An aspartate sat on a helix of the target, a DUF1493 family protein from Spirosomataceae, offering a negative charge beside a stretch of exposed backbone. A minibinder of 70 residues was modelled against this site. Every structure and effect described here was predicted, and no binding measurement contributed.

Target sequence: MNEKMNNKELQEQVFLFLNEIASVEIDNLNVHKNLEIDLGITGDDASDLIAAFAERFKVDISKFKFHEYFHSEPSLLSFSNDSFGKKEFTIRDLVEAAETHVLE

Starting binder: SKEEALEIVRMLKEIFQYIMMMLNREERYLRKKKKMGELVKEKLEIVKEYAKYFSIMLNILDEIEKRLEQ

Structure prediction before any mutation:
């Protein structure tokens, strides 16, 4: 029993969570997928997902700088400098947070 | 120049990633509508096709960037 087996189980639980909450297809998921770019989880959807994730996986998100990672209201009409330079947030980040119970 | 080409490639990657984000969001919303009984099959196929094209273009830009960085 080591970290890889627990991480694998958490990965599966995170995939199921994403399918349930965000309607993403499990067949297309791997730990490298970017929640915004690859899965289209943005704005209020992303905020709601992070809150639901924290509740389900008992993760402390009190220091999570949400707007460093996610766009508030992406659109072609609002395309601006704030549209660039977001930090990457992937499924691996969720799995790691589920393991450590902290998302910063 | 090589530096100018890199700047353009990186800007194009940012733009295409933004478009990918919006296309993938639209796909999620269409799948939700489909679960609610709406007829969205044609729209869903179009959005998925465009997302595929931008994914291919991003892969090409990645390769160009790597070669320019050598």
């Amino acid at each position: 029993m080591n970290e890889k087996m627990n991480n694998k189980e958490l990965q599966e639980q995170v995939f199921l969570f994403l399918n349930e909450i965000a309607s993403v297809e499990i067949d297309n998921l791997n730990v490298h997928k970017n929640l915004e770019i690859d899965l289209g989880i943005t704005g209020d959807d992303a905020s709601d997902l992070i809150a639901a994730f924290a509740e389900r996986f008992k993760v402390d998100i009190s220091k999570f700088k949400f707007h460093e990672y996610f766009h508030s209201e992406p659109s072609l009409l609002s395309f601006s400098n704030d549209s660039f330079g977001k930090k990457e947030f992937t499924i691996r980040d969720l799995v790691e947070a589920a393991e450590t119970h902290v998302l910063e | 120049s090589k530096e100018e080409a890199l700047e353009i490639v990186r800007m194009l990657k940012e733009i295409f990633q933004y478009i990918m984000m919006m296309l993938n969001r639209e796909e999620r919303y269409l799948r939700k509508k489909k679960k609610m009984g709406e007829l969205v099959k044609e729209k869903l196929e179009i959005v998925k096709e465009y997302a595929k094209y931008f994914s291919i273009m991003l892969n090409i830009l990645d390769e160009i960037e790597k070669r320019l960085e050598q």

That aspartate was the target's D45. The binder's first helix lay across the site, with its R28 near D45 and its Y18 near the target's H71, P74 and F79. In what follows, substitutions were always in the binder, on that helix unless noted, and the residues they touched were the target's.

The first mutant, Y18F, removed the hydroxyl from a tyrosine that touched H71, P74, S75, F79 and S83 and hydrogen-bonded to the S75 backbone. Predicted binding was essentially unchanged, and tyrosine stayed. Phenylalanine lost the hydrogen bond and S83 but reached L76, suggesting that the ring mattered more than its hydroxyl.

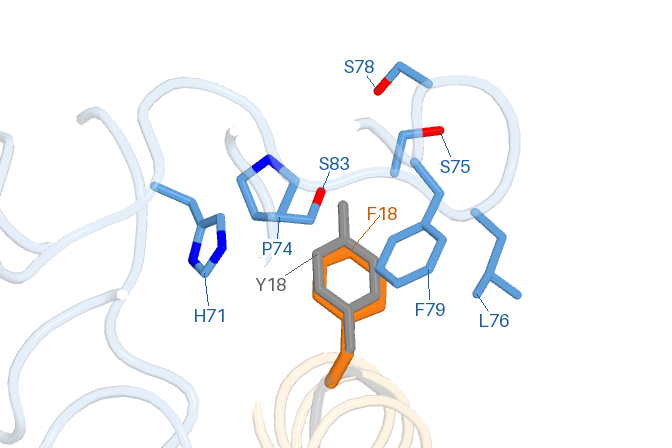
Y18F near the target's H71, P74, S75 and F79, with the old side chain gray, the new one orange and target residues blue. Here and below, any dashes link polar atoms that lie close in one sampled model; a bond that most other predictions lack is treated as absent in the text.

Next came E14Q, R25M and R28I. E14 had rested on F84, R25 had hydrogen-bonded to the P74 backbone, and R28 had combined a salt bridge to D45 with hydrogen bonds to the backbone of A22, L39 and G40. This mutant scored far below the start and was dropped. It had no reliable pose; perhaps the greasy replacements left the arginines' polar partners unsatisfied.

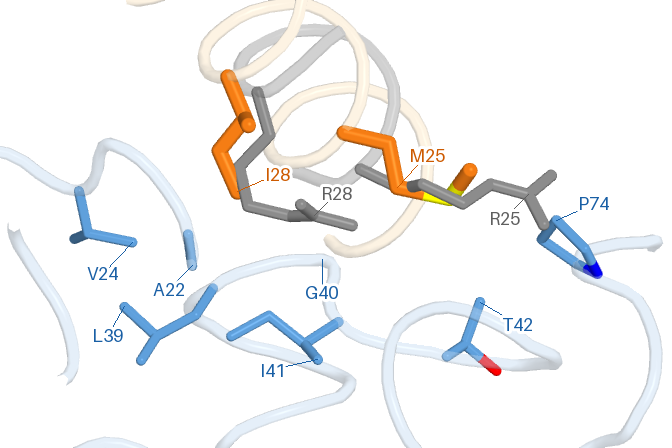
R28I and R25M with the target's A22, L39, G40 and P74.

L12Q, Q17K and M20K changed a leucine without steady contact, a glutamine lying against I37 and a methionine that grazed I37. Predicted binding improved, making this the best design so far. Both lysines lay against I37, and K20 formed a salt bridge with D38, while Q12 stayed out of contact. Lysine's greasy stem and charged tip plausibly suited this patch, although no substitution was tested alone.

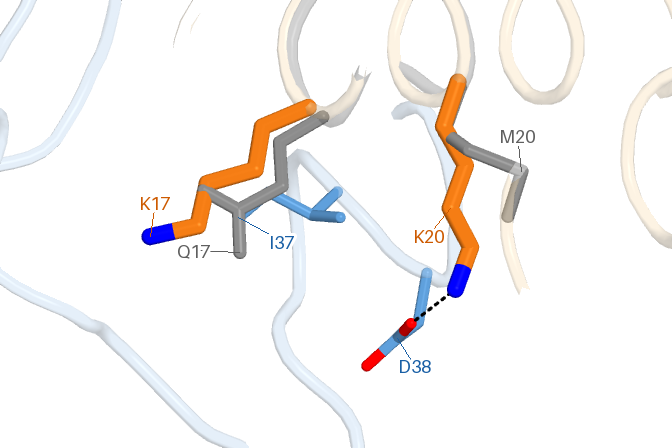
Q17K and M20K beside the target's I37 and D38.

In that design, I15H replaced an isoleucine touching F79. The mutant scored about level and was not kept. Histidine met both F79 and F84, so this aromatic edge apparently tolerated a more polar neighbour.

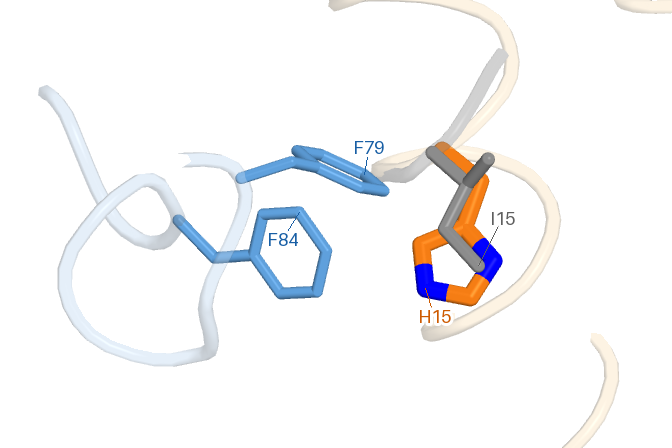
I15H beside the target's F79 and F84.

Y18V, M21K and R28M altered the tyrosine over P74 and F79, the arginine at D45, and a methionine nestled among E36, T42, H71 and P74. The result was a far poorer predicted binder and was discarded. With no dependable model of the complex, lost packing and lost polar bonds were equally plausible causes.

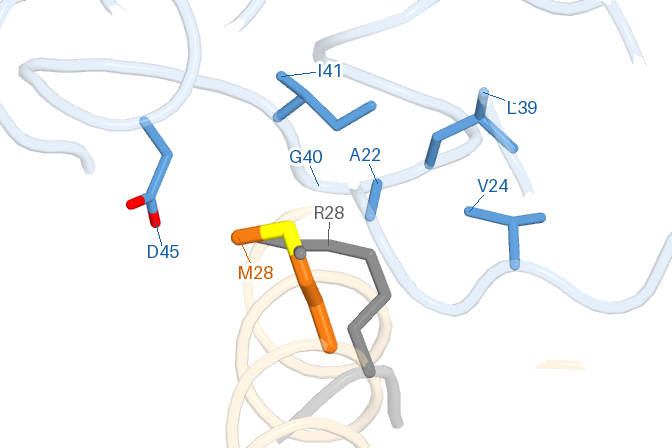
R28M with the target's A22, G40, I41 and D45.

R25T, R28D and R31K exchanged the arginines that engaged the P74 backbone, D45 and E25, respectively. Predicted binding fell steeply, and all were left behind. No pose was convincing, but an aspartate at 28 would probably have been repelled by D45.

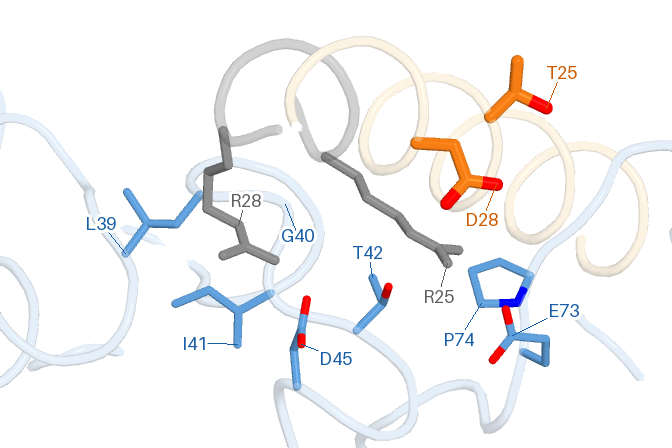
R28D and R25T, laid onto the earlier design's pose, near the target's G40, D45 and P74.

M22L changed a methionine that lay against S75 and L76. It scored above the best design so far and took its place. Leucine kept those neighbours and added P74; its branched, less flexible side chain may have fitted this largely hydrophobic spot more snugly.

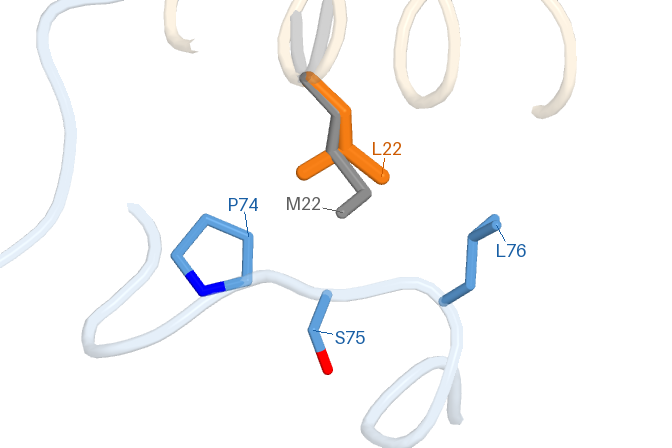
M22L against the target's P74, S75 and L76.

E14R, Y18A and M21K then replaced the glutamate on F84 and the tyrosine and methionine that shared H71 and P74. This mutant was predicted to bind far worse and went no further. Its placement was uncertain, though removing the ring and putting a charge next door could have spoiled the packing around P74.

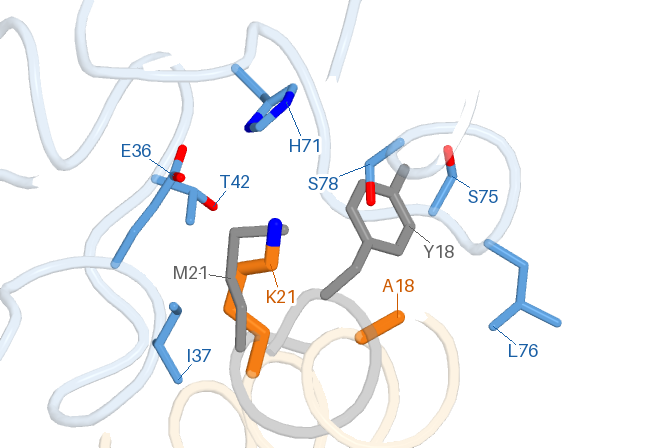
M21K and Y18A with the target's E36, T42, H71 and S75.

F16N swapped a phenylalanine that had no lasting target contact. Predicted binding held steady, and phenylalanine remained. Asparagine made no lasting contact either, consistent with a position outside the interface.

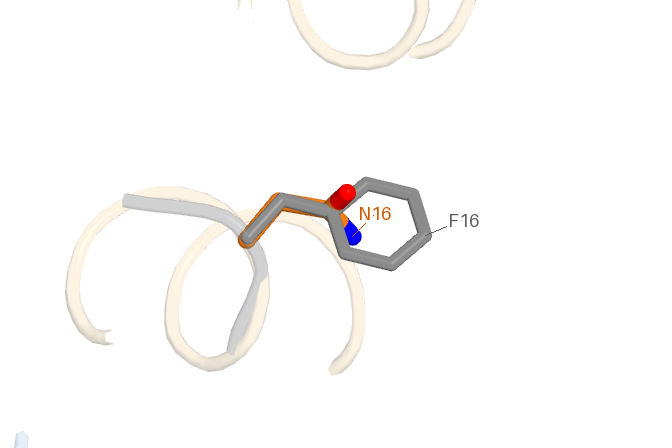
F16N, with no target residue close enough to draw.

E14A, Y18R and R25L revisited the F84 contact, the tyrosine, and an arginine now hydrogen-bonded to both T42 and the P74 backbone. Predicted binding was reduced, so the mutant was set aside. A14 still touched F84, and R18 hydrogen-bonded to H71, S78 and the backbone of E73 and S75, but no longer covered P74. L25 touched G40 and P74 without hydrogen bonds. The new polar contacts apparently did not repay the combined losses.

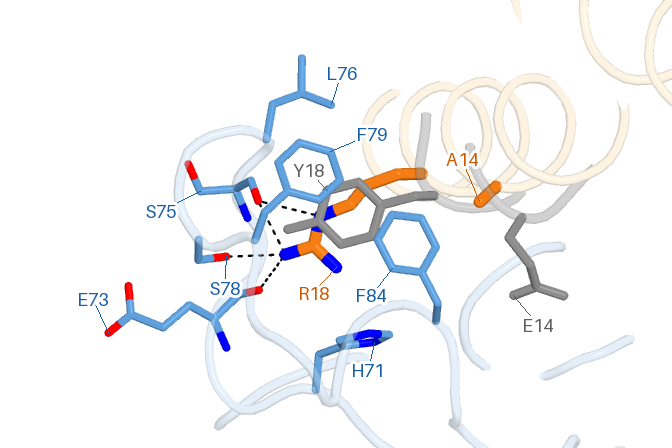
Y18R and E14A with the target's H71, E73, S75, S78 and F84.

K17Q, M21Q and R28W changed the residues facing I37, the H71 and P74 patch, and D45. The mutant scored far below the best design so far and was abandoned. No trustworthy pose emerged. Tryptophan offered bulk, but presumably could not reproduce arginine's charge and fan of hydrogen bonds.

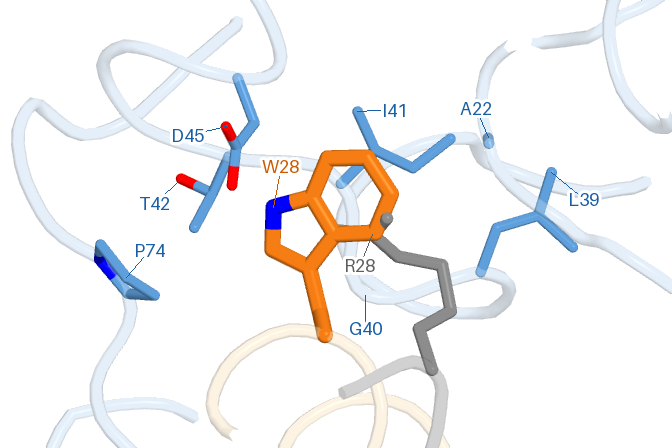
R28W with the target's A22, L39, G40 and D45.

R31L replaced an arginine that formed a salt bridge with E25. Predicted binding barely moved, and arginine stayed. Leucine only brushed S23 and E25, so that salt bridge seemed dispensable.

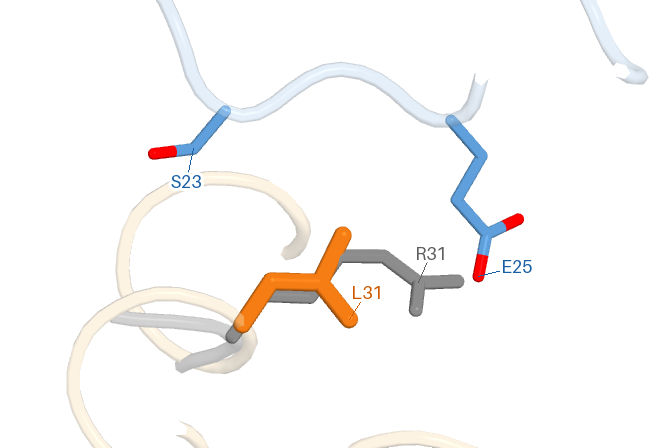
R31L near the target's S23 and E25.

I15H, M21Q and R28L altered the isoleucine, now against F79 and F84, along with the methionine by P74 and the arginine at D45. Predicted binding was greatly reduced, and nothing was retained. The complex could not be placed with confidence. Since I15H alone had been neutral, suspicion fell on positions 21 and 28.

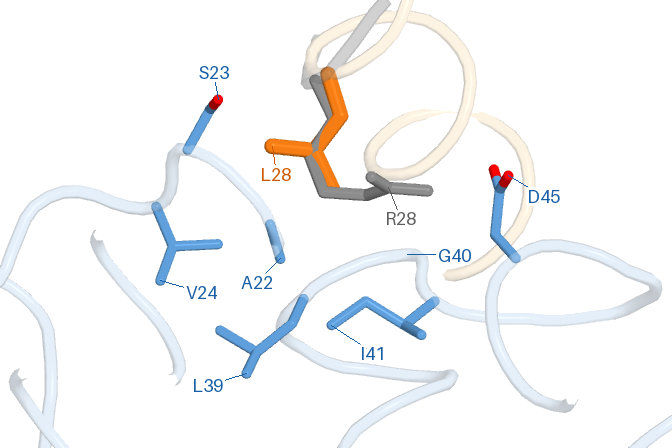
R28L with the target's A22, V24, G40 and D45.

E14L, M21Q and N24Y replaced the glutamate on F84, the same methionine, and an asparagine hydrogen-bonded to the backbone of I37 and D38. This was a much poorer predicted binder and was not pursued. It lacked a credible pose even with R28 intact, suggesting that the middle of the interface mattered too, perhaps through M21's packing or N24's close polar fit.

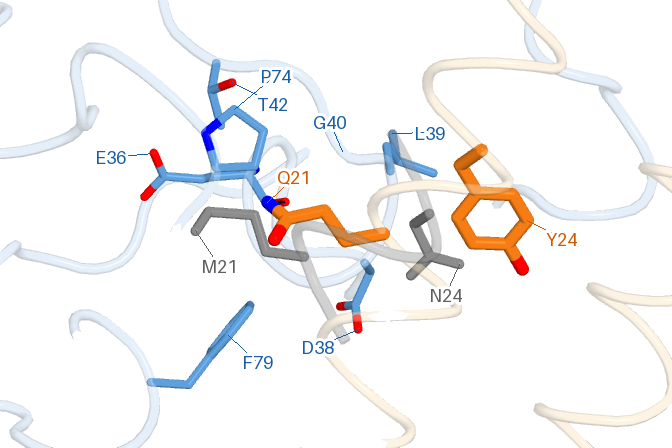
M21Q and N24Y with the target's E36, D38, L39 and P74.

I15F, R28P and R31A changed the side chains meeting F79 and F84, D45, and E25. The mutant was predicted to bind much worse and was dropped. Its pose was unresolved; proline would have removed arginine's bonds and may also have distorted the helix.

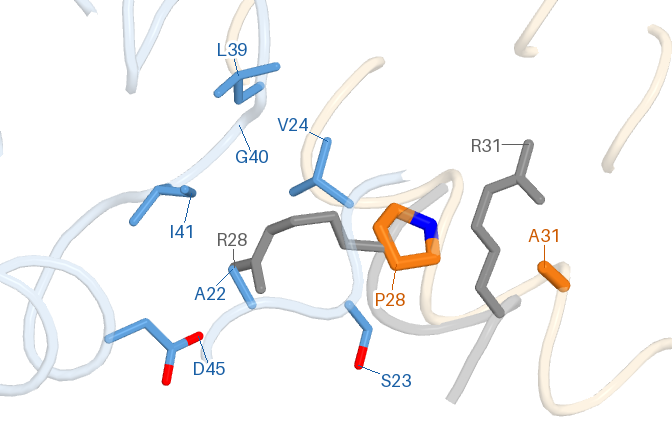
R28P and R31A with the target's A22, S23, G40 and D45.

E27V, R31L and I46T replaced a glutamate close to the like-charged E25, the arginine paired with E25, and a second-helix isoleucine without steady target contact. Predicted binding improved, and this became the best design so far. L31 lay against E25, while V27 and T46 made no steady contact. R31L alone had been neutral, so relief of repulsion at 27 was an attractive explanation, though I46T or the combination could have contributed.

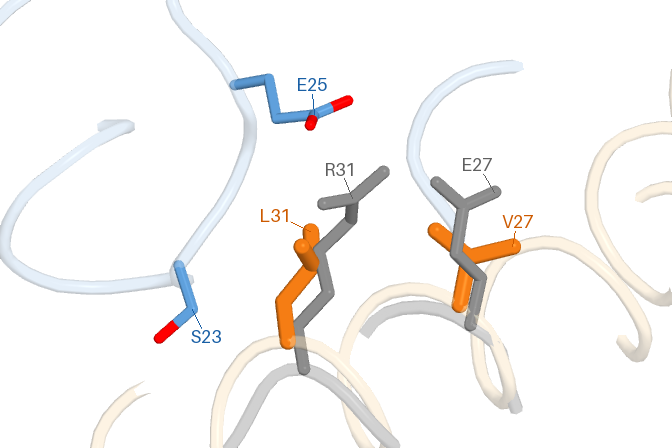
R31L and E27V near the target's S23 and E25.

M36K changed a methionine with no persistent target contact. It scored about the same and was not adopted. Lysine likewise stayed clear of the target, probably too distant for its charge to matter.

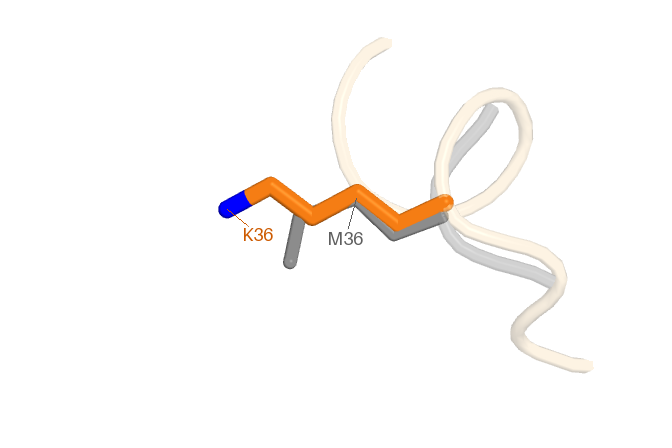
M36K, with no target residue near enough to show.

The best design overall therefore carried L12Q, Q17K, M20K, M22L, E27V, R31L and I46T. It was predicted to bind far better than the start, with a confidently modelled interface in which the binder's K48, on the second helix, paired with the target's E25.

Final binder: SKEEALEIVRMQKEIFKYIKMLLNREVRYLLKKKKMGELVKEKLETVKEYAKYFSIMLNILDEIEKRLEQ

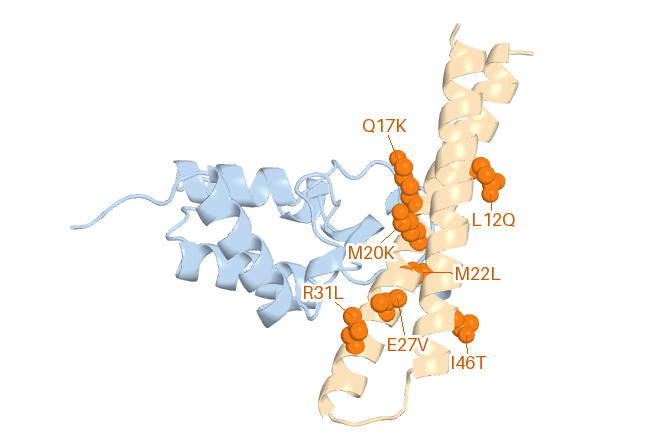
The final complex, with the target pale blue, the binder pale orange and side chains that differ from the start as orange spheres.

What did this target want? The predictions favored arginine at binder position 28, joining the target's D45 to the backbone around G40, and methionine at 21, against H71 and P74. Every mutant replacing either scored far lower, although neither was changed alone. They favored an aromatic ring at binder position 18 and leucine at 22 over the target's P74 to F79 stretch, with N24 and R25 retained as hydrogen-bond donors to the target's backbone. At the edges, the favored combinations placed lysines by the target's I37 and D38 and removed an acid near its E25, while binder positions 15, 16, 31 and 36 tolerated the single substitutions tried. The changes to avoid, by these predictions, were those that stripped the central ring, put polar side chains at 21, or traded the arginine at 28 for a hydrophobic or acidic residue.